# Side-chain swaps in a nanobody against ribosomal RNA large subunit methyltransferase I

The surface covered by this nanobody consisted of a β-strand, the loops at either end of it, and nonpolar side chains from neighbouring helices. It belonged to ribosomal RNA large subunit methyltransferase I from Desulfovibrionaceae, of which the sequence shown may be one domain. All structures and binding outcomes described here were predicted by computer, and none was measured in a laboratory.

Target sequence: MQELKDSGAQFDTICVDPPAFIKRKKAFKEGLSAYQRVNKLAMDLVVDGGIVTSCSCSQHLSAQDLNRVLLHAASKSKTRIQTLIQGHQGPDHPVHPAMPETHYLKSYTVRVFKS

Starting nanobody: QVQLQESGGGLVQSGGSLRLSCAASRNISSFDEMGWYRQAPGNQRELVASITSGGRINYVDSVKGRFTISRDIAENTVYLQMNSLNPEDTAVYYCKGLIRYRLLIPSYWGKGTQVTVSS

In silico complex, binder last:
Amino acid sequence: MQELKDSGAQFDTICVDPPAFIKRKKAFKEGLSAYQRVNKLAMDLVVDGGIVTSCSCSQHLSAQDLNRVLLHAASKSKTRIQTLIQGHQGPDHPVHPAMPETHYLKSYTVRVFKS
Amino acid sequence: QVQLQESGGGLVQSGGSLRLSCAASRNISSFDEMGWYRQAPGNQRELVASITSGGRINYVDSVKGRFTISRDIAENTVYLQMNSLNPEDTAVYYCKGLIRYRLLIPSYWGKGTQVTVSS
């Protein structure tokens, strides 16, 4: 990650697909911080007007929490974001019938403005 | 900055063929995956064909047997041979190159080339 940032690389789109950082309620603050850091890095690396799609499969991070993560990441990246799509269990994230916990997959697709 | 530039689009009659080219400004073997996507008006951009750095190829079902993705590493170019075209193939076609880097999957996109298939 830092290697790409240090090289000055800029990308048109970035998908953020982390593992579940929050496996238990007591890990919420540390996990939230991890989501914030990875999403900030994506916003740093994307071009002005570029797209970030951010995903979470953690049952302890709500869609509202993920939205707040993105707003915090944008603030730290000194960017503004515009939400284009809010996603749940969609065609690209199929719901597994035998595993109801997969119902908490959530995503946002945002446009990132750097000026 | 990496650039992808498509060419080879145009107007063709149903049953015809076109060959799309995507020229890259960096070594295409440095991408973990490259591919072709298309977007018709009013639709979401959809995968058409992809090729990984290891040579694994995937196609969407609607183009299997008609389209062929290939690459020429020496020329830094990825191709899409499109045969037996029908009007449903009409779309803007985009080249994409992605890098899988830990928890991020960053991509570069071309500006697109129009393919129009008349009946």
């Amino acid at each position: 990650m830092q290697e790409l940032k240090d090289s000055g690389a800029q990308f048109d789109t970035i998908c953020v697909d982390p593992p579940a950082f929050i496996k238990r309620k007591k890990a919420f603050k540390e996990g939230l911080s991890a989501y914030q850091r990875v999403n900030k890095l994506a916003m740093d690396l994307v071009v002005d007007g570029g797209i970030v799609t951010s995903c979470s499969c953690s049952q302890h991070l709500s869609a509202q929490d993920l939205n707040r993560v993105l707003l915090h990441a944008a603030s730290k990246s000194k960017t503004r974001i515009q939400t284009l799509i809010q996603g749940h269990q969609g065609p690209d994230h199929p719901v597994h019938p035998a595993m109801p916990e997969t119902h908490y997959l959530k995503s946002y697709t945002v446009r990132v403005f750097k000026s | 900055q990496v650039q992808l530039q498509e060419s080879g689009g145009g107007l063709v009659q149903s049953g015809g063929s076109l060959r799309l080219s995507c020229a890259a400004s960096r070594n295409i073997s440095s991408f973990d995956e490259m591919g072709w996507y298309r977007q018709a008006p009013g639709n979401q951009r959809e995968l058409v064909a992809s090729i990984t750095s290891g040579g694994r190829i995937n196609y969407v079902d609607s183009v299997k047997g008609r389209f062929t993705i290939s690459r020429d590493i020496a020329e830094n170019t990825v191709y899409l041979q499109m045969n037996s075209l029908n009007p449903e193939d009409t779309a803007v076609y985009y080249c994409k190159g992605l890098i899988r880097y830990r928890l991020l999957i960053p991509s570069y996109w071309g500006k697109g080339t129009q393919v129009t298939v008349s009946s």

Numbering runs sequentially along each chain, without an antibody numbering scheme. At the start, the binder's CDR3 loop lay along the target strand, with residues 103, 105 and 107 making backbone hydrogen bonds to the stretch from Asp12 to Asp17. Each round introduced swaps into the best binder so far, called the template, and was judged against it.

## Round 1: p.Leu103Val

The CDR3 swap p.Leu103Val gave a predicted gain. Leucine had lain against the target's Pro18, Pro19, Phe21 and Val38. The shorter valine reached only Pro18 and Val38, while keeping the backbone hydrogen bond to target Asp17. Valine favours extended backbones, which may have helped, but the contacts alone did not explain the gain. This variant became the template.

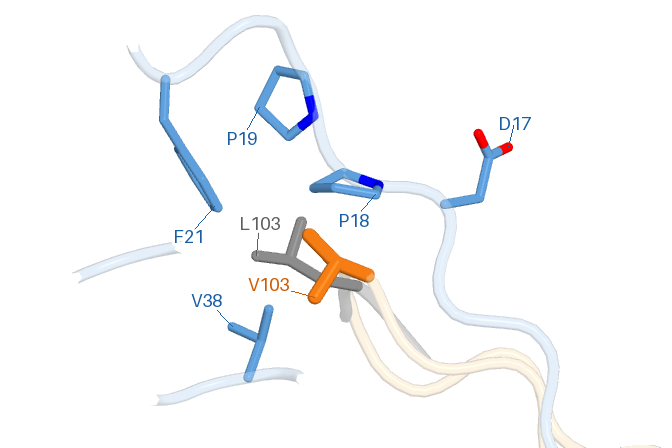
The p.Leu103Val swap near target Asp17, Pro18, Pro19, Phe21 and Val38, with the old side chain gray, the new one orange and target residues blue. Throughout, dashed lines are the polar contacts of just the one model drawn; the text counts only contacts that most of the models share.

## Round 2: p.Val103Tyr and p.Ser107Asp

Together, p.Val103Tyr and p.Ser107Asp produced a large predicted loss and were discarded. Tyrosine kept valine's contacts and added target Pro19 and Phe21. Further along CDR3, serine had paired its backbone with target Asp12 and Thr13, but aspartate held only Thr13, and binder Trp109 lost its hydrogen bond to Thr13. Repulsion between the new carboxylate and target Asp12 was a plausible cause, although neither swap was isolated.

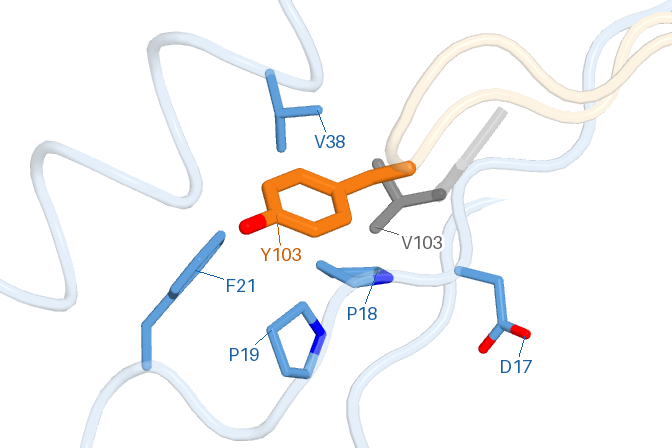
The p.Val103Tyr swap beside target Asp17, Pro18, Pro19, Phe21 and Val38.

## Round 3: p.Leu104Glu

With p.Leu104Glu, the nanobody was much less likely to bind, by the model. This CDR3 leucine had nestled among the target's Met1, Ile14, Val16, Leu41 and Ala42. The glutamate variant could not be placed reliably, probably because a carboxylate is costly to strip of water in such nonpolar surroundings. Leucine stayed.

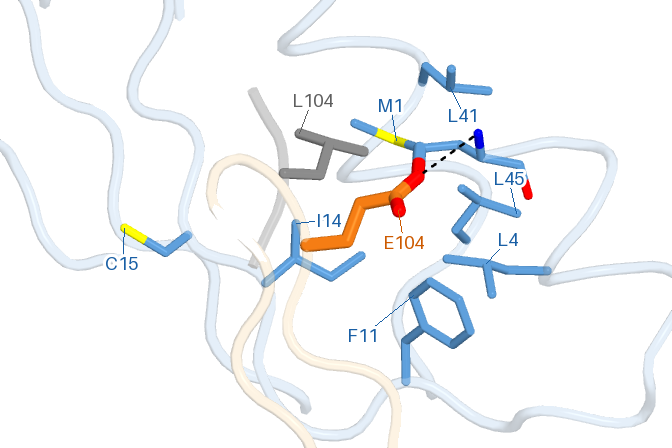
The p.Leu104Glu swap among target residues including Met1, Ile14, Leu41 and Leu45.

## Round 4: p.Pro106Lys

The swap p.Pro106Lys was predicted to weaken binding greatly. Proline had rested on target Phe11 and Ile14, between binder residues that paired with the strand. With lysine, the binding geometry became uncertain. A flexible, charged chain presumably replaced neither the compact nonpolar ring nor its restraint on the backbone, and the template was unchanged.

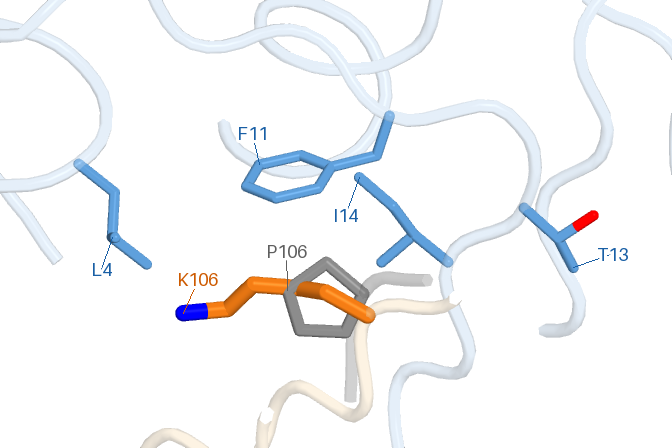
The p.Pro106Lys swap with target Leu4, Phe11, Thr13 and Ile14.

## Round 5: p.Tyr108Phe

The p.Tyr108Phe variant was inferior by the score and was set aside. Either ring at this CDR3 position leaned on target Phe11, so the contacts offered no explanation. Only a hydroxyl had been removed, which hinted that a polar group was useful near the target's Gln10 and Asp12.

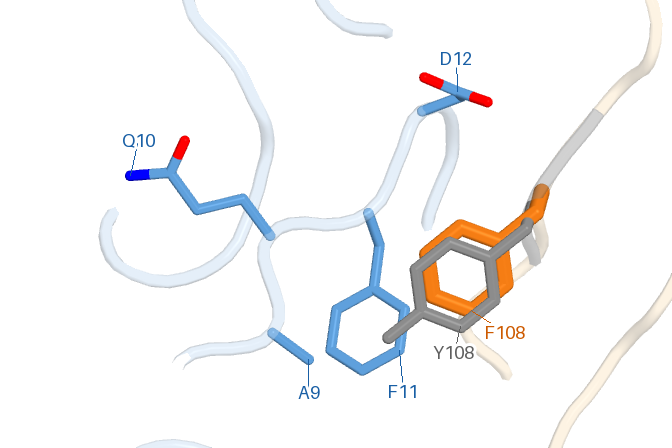
The p.Tyr108Phe swap next to target Ala9, Gln10, Phe11 and Asp12.

## Round 6: p.Leu104Ile and p.Pro106Ile

Combining p.Leu104Ile with p.Pro106Ile brought a large predicted loss. The binder's leucine and proline had both touched target Ile14 within the nonpolar patch, whereas the variant had no dependable docking position. Isoleucine is also nonpolar, so shape or backbone preference seemed to matter: it branches closer to the main chain than leucine and lacks proline's ring. The effects could not be separated, and neither swap was kept.

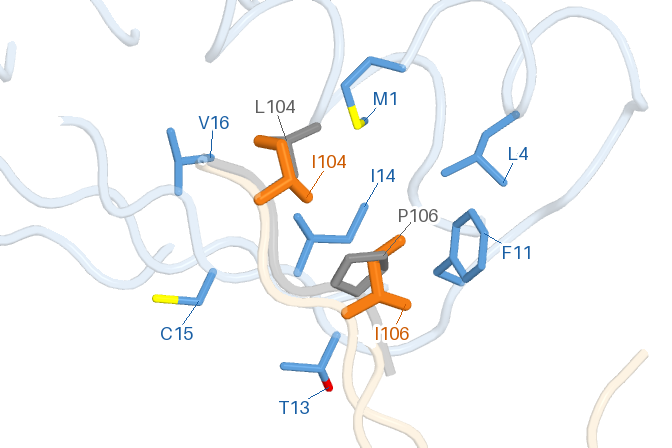
The p.Leu104Ile and p.Pro106Ile swaps with target residues including Phe11, Ile14 and Val16.

## Round 7: p.Ile99Arg and p.Pro106Glu

The pair p.Ile99Arg and p.Pro106Glu was far inferior by the score. In CDR3, Ile99 had only grazed target Phe11, while Pro106 had sat against Phe11 and Ile14. No trustworthy complex emerged for the variant. Bringing charges to this nonpolar surface was a likely problem, though the loss of proline might have sufficed. Both swaps were dropped.

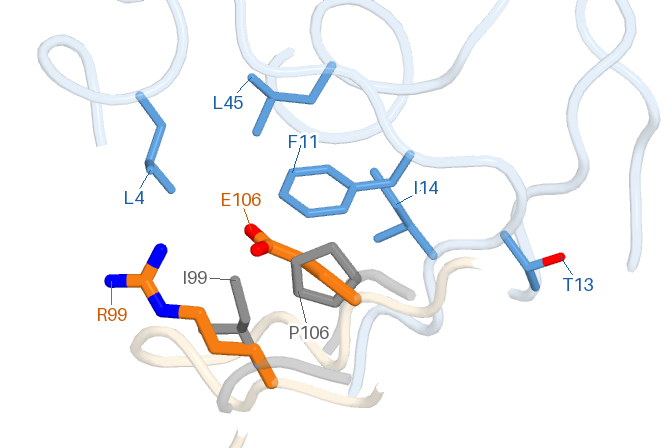
The p.Ile99Arg and p.Pro106Glu swaps near target Leu4, Phe11, Ile14 and Leu45.

## Round 8: p.Ile105Gln and p.Tyr108Asn

With p.Ile105Gln and p.Tyr108Asn, the nanobody was more likely to bind, by the model. Glutamine kept the backbone hydrogen bond to target Cys15 that isoleucine had made. Asparagine preserved tyrosine's contact with target Phe11 and added hydrogen bonds to Asp12 and the Gln10 backbone. Binder Ile99 also settled against Phe11.

A small amide can both donate and accept hydrogen bonds, so it plausibly suited this polar loop, but the gain belonged to the pair. Both swaps entered the template.

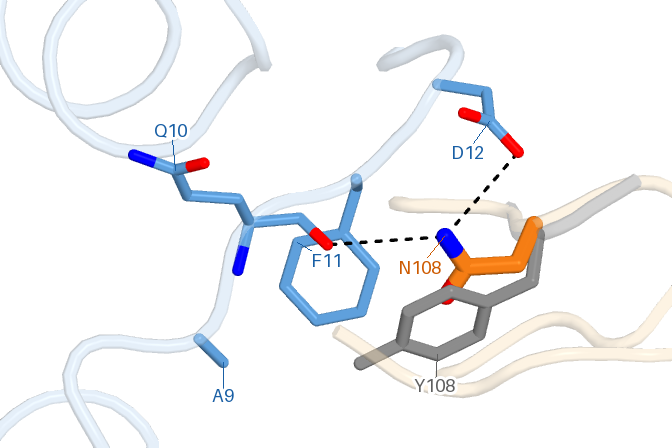
The p.Tyr108Asn swap beside target Ala9, Gln10, Phe11 and Asp12.

## Round 9: p.Pro106Phe and p.Ser107Pro

The swaps p.Pro106Phe and p.Ser107Pro were predicted to weaken binding and were not retained. Phenylalanine extended the packing from target Phe11 and Ile14 to Leu4 and Ala9. Pro107, which has no backbone NH to donate, touched target Thr13 but lost serine's pairing with Asp12 and Thr13.

The nanobody shifted. Its Val2 met target Gly8 and Gln10, its Ile99 moved from Phe11 to Ser7, and its Asn108 let go of Gln10 and Phe11. The extra packing apparently did not compensate for the disrupted pairing.

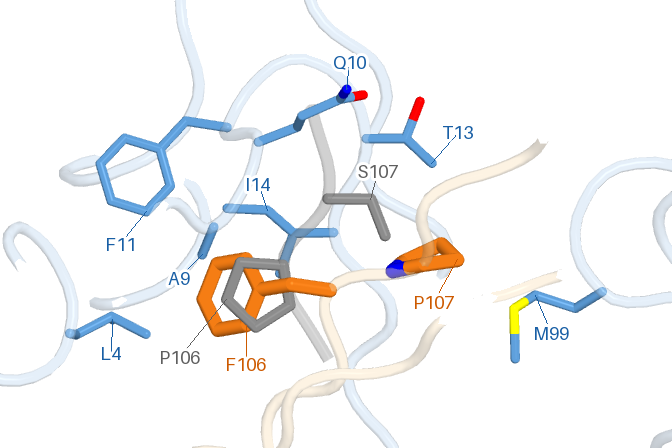
The p.Pro106Phe and p.Ser107Pro swaps with target residues including Leu4, Ala9, Phe11, Thr13 and Ile14.

## Round 10: p.Ser107Ala and p.Asn108Pro

Introducing p.Ser107Ala and p.Asn108Pro led to a large predicted loss. The replaced residues had engaged the target from Gln10 to Thr13, and the variant's placement was unreliable. Alanine can still make serine's backbone bonds, whereas proline removes asparagine's amide and constrains the chain. Proline was therefore the likelier culprit, though it was not tested alone. The template stood.

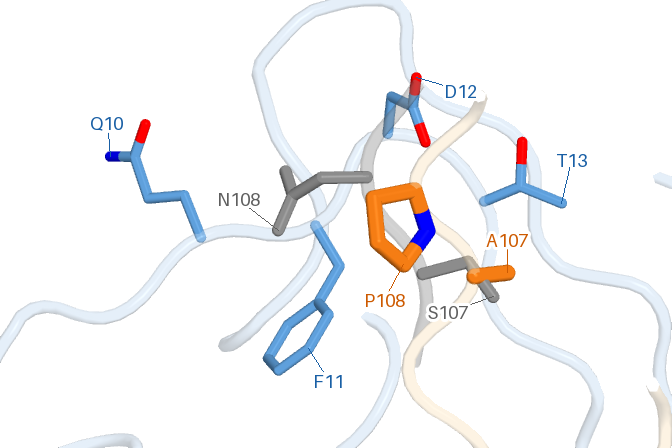
The p.Ser107Ala and p.Asn108Pro swaps along target Gln10, Phe11, Asp12 and Thr13.

## Round 11: p.Arg26Tyr and p.Tyr101Lys

The variant carrying p.Arg26Tyr and p.Tyr101Lys was much less likely to bind, by the model, and was discarded. In the template, CDR1 Arg26 had hydrogen-bonded to target Gln2, and CDR3 Tyr101 had covered target Leu4. The model found no convincing arrangement after the swaps. Losing the polar link, putting a charge beside Leu4, or both could have been responsible.

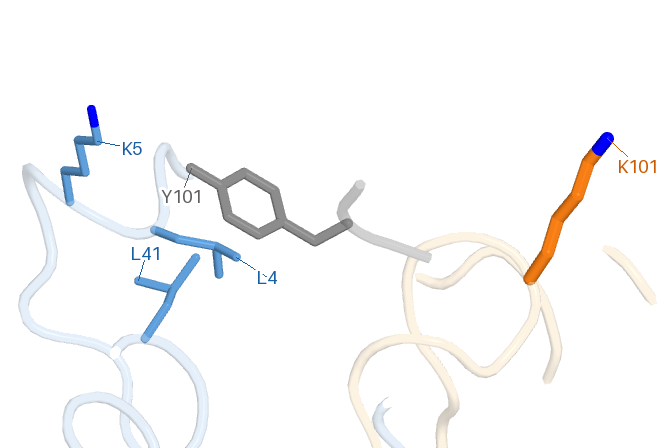
The p.Tyr101Lys swap, laid onto the template's pose, with target Leu4, Lys5 and Leu41.

## Round 12: p.Ser107Lys

On its own, p.Ser107Lys was predicted to weaken binding sharply. Serine's backbone had paired with target Asp12 and Thr13, but the lysine variant did not dock with any certainty. Although Asp12 offered an opposite charge, the long side chain seemed poorly suited to a site where the main chains approached closely. Serine remained.

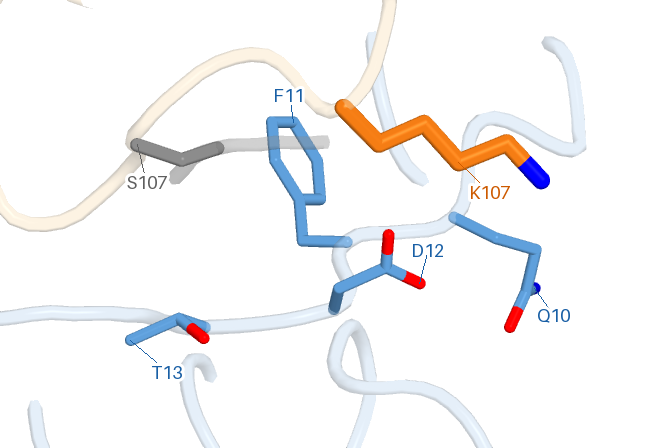
The p.Ser107Lys swap near target Gln10, Phe11, Asp12 and Thr13.

## Round 13: p.Tyr101Asn and p.Ser107Ile

Together, p.Tyr101Asn and p.Ser107Ile were far inferior by the score. Asn101 touched target Met1 in place of Leu4. Ile107 retained the backbone pairing and added packing on target Thr13, but the binder moved, breaking hydrogen bonds from its Asn108 to Asp12 and its Trp109 to Thr13. Added bulk may have displaced these neighbours, and the missing aromatic ring may also have contributed. Neither swap was carried forward.

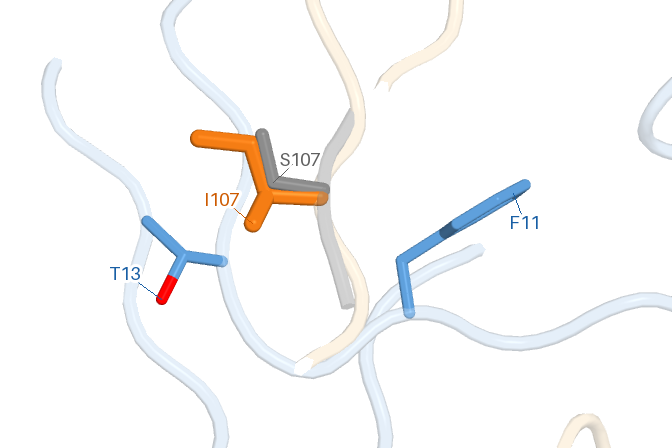
The p.Ser107Ile swap with target Phe11 and Thr13.

## Round 14: p.Tyr101Ile and p.Ser107Lys

A large predicted loss followed p.Tyr101Ile and p.Ser107Lys. Tyrosine's contact with target Leu4 and serine's pairing with the strand gave way to an ill-defined complex. Since Lys107 alone had already had this effect, the round revealed little about isoleucine at position 101. The template was kept.

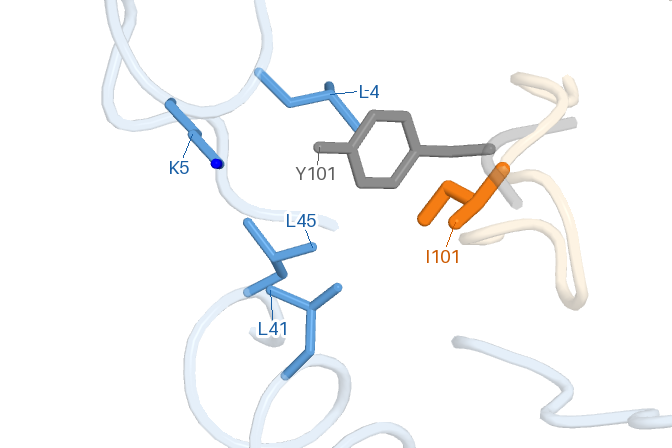
The p.Tyr101Ile swap, laid onto the template's pose, near target Leu4, Lys5, Leu41 and Leu45.

## Round 15: p.Leu104Arg

The swap p.Leu104Arg made the nanobody far less likely to bind, by the model. Leucine had fitted against target Ile14, Val16, Leu41 and Ala42, and no credible placement was found with arginine. As glutamate had fared similarly, the pocket appeared to disfavour charge of either sign. Leucine was retained.

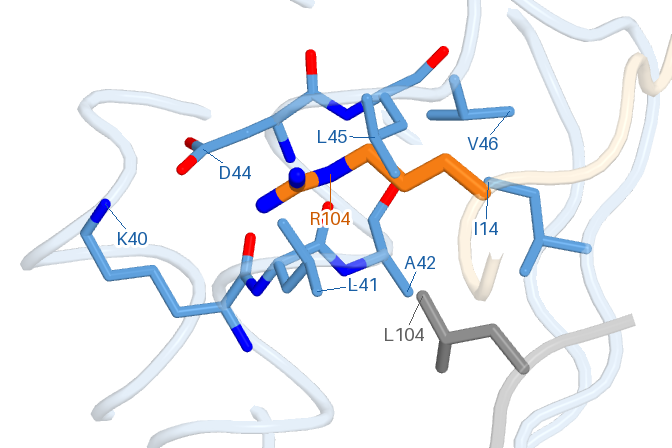
The p.Leu104Arg swap, laid onto the template's pose, among target residues including Ile14, Leu41, Ala42 and Leu45.

## Round 16: p.Arg26Leu

In CDR1, p.Arg26Leu gave a predicted loss. Leucine could not reproduce arginine's hydrogen bond to target Gln2 and made no lasting contact. Binder Gln1 and Asn108 gained packing on target Val47 and Asp12, respectively, but binder Tyr101 left Leu4 and Trp109 lost its bond to Thr13. The long, polar arginine may have steadied the wider interface, and it stayed in the template.

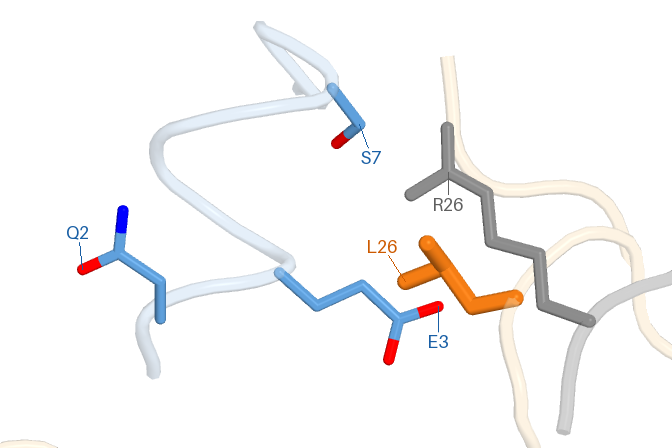
The p.Arg26Leu swap beside target Gln2, Glu3 and Ser7.

## Round 17: p.Ser107Tyr and p.Asn108Ser

The combination of p.Ser107Tyr and p.Asn108Ser was inferior by the score. Tyr107 lay against target Thr13 and kept that backbone bond, but lost the one to Asp12. Ser108 bonded only to the Asp12 backbone, giving up asparagine's contacts with target Gln10 and Phe11.

Binder Val2 took up Gln10 and Phe11 and binder Gln1 reached Val47, while Trp109 lost its bonds to target Asp12 and Thr13. This end of the strand pairing seemed to have loosened, through either swap or both, and the pair was dropped.

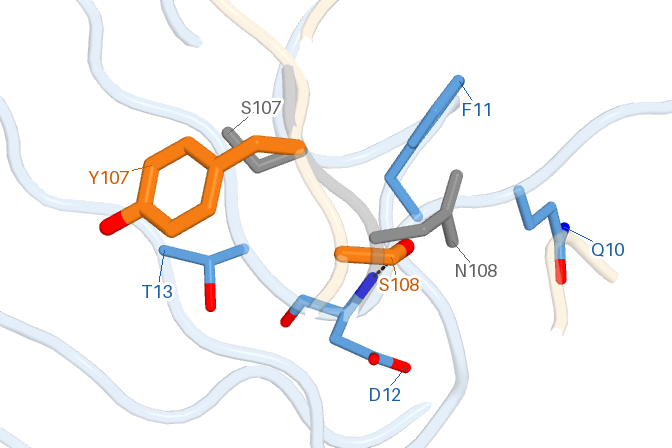
The p.Ser107Tyr and p.Asn108Ser swaps along target Gln10, Phe11, Asp12 and Thr13.

## Round 18: p.Val103Tyr and p.Ser107Ala

The swaps p.Val103Tyr and p.Ser107Ala were predicted to strengthen binding. Tyrosine kept the backbone bond to target Asp17 and the packing on Pro18, and traded Val38 for Pro19 and Phe21. Aromatic rings often stack well on prolines, which may have suited this loop. Alanine preserved the pairing with target Asp12 and Thr13, so serine's hydroxyl appeared dispensable.

Neither swap could be credited alone, but the result cast further suspicion on Asp107 in round 2 and Pro108 in round 10. Both swaps were adopted.

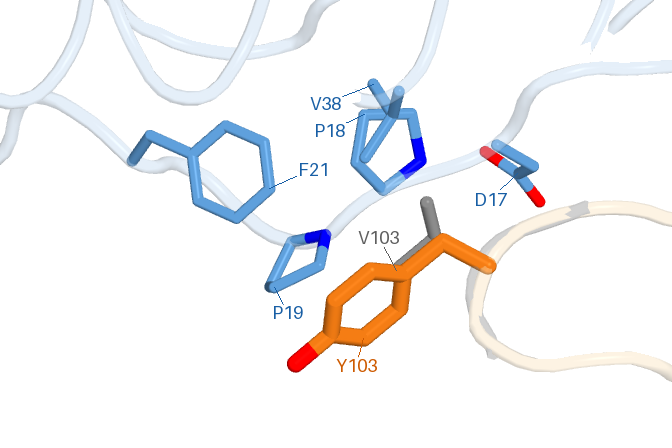
The p.Val103Tyr swap with target Asp17, Pro18, Pro19, Phe21 and Val38.

## The resulting design and the target's preferences

The best design overall came from round 18 and carried p.Leu103Tyr, p.Ile105Gln, p.Ser107Ala and p.Tyr108Asn relative to the start. It was far superior to the starting nanobody by the score, and its interface was predicted with confidence.

Final nanobody: QVQLQESGGGLVQSGGSLRLSCAASRNISSFDEMGWYRQAPGNQRELVASITSGGRINYVDSVKGRFTISRDIAENTVYLQMNSLNPEDTAVYYCKGLIRYRYLQPANWGKGTQVTVSS

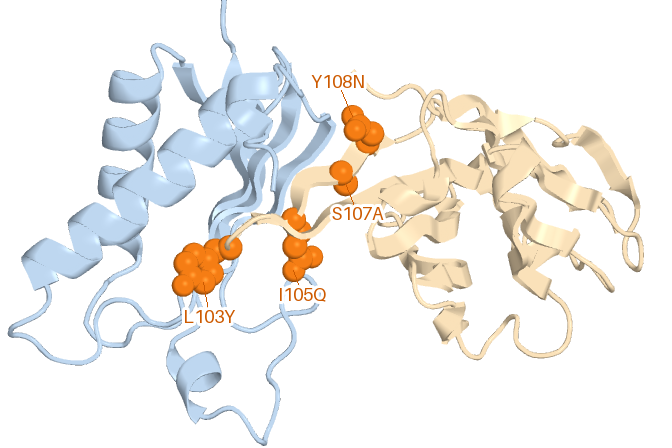
The whole final complex, with the target pale blue, the binder pale orange and side chains that differ from the start as orange spheres.

The predictions favoured a CDR3 that paired with the target strand through the backbones of residues 103, 105 and 107, supported by framework Trp109 at target Asp12 and Thr13. Nonpolar packing came from binder Leu104 against Ile14, Leu41 and Ala42, and from binder Pro106 against Phe11 and Ile14. Binder Ile99 and Tyr101 extended this cover over target Leu4, with Tyr101 also reaching Leu41 and Leu45.

Position 103 accommodated valine or tyrosine against the target's proline-containing loop, and position 105 accepted polar glutamine. The model preferred small serine or alanine at 107, an amide able to bond with target Asp12 at 108, and arginine over leucine at 26. It disfavoured charge at 104 and every variant that replaced Pro106, put a larger residue at 107, or placed proline at 107 or 108, although many of these swaps were tested only in pairs.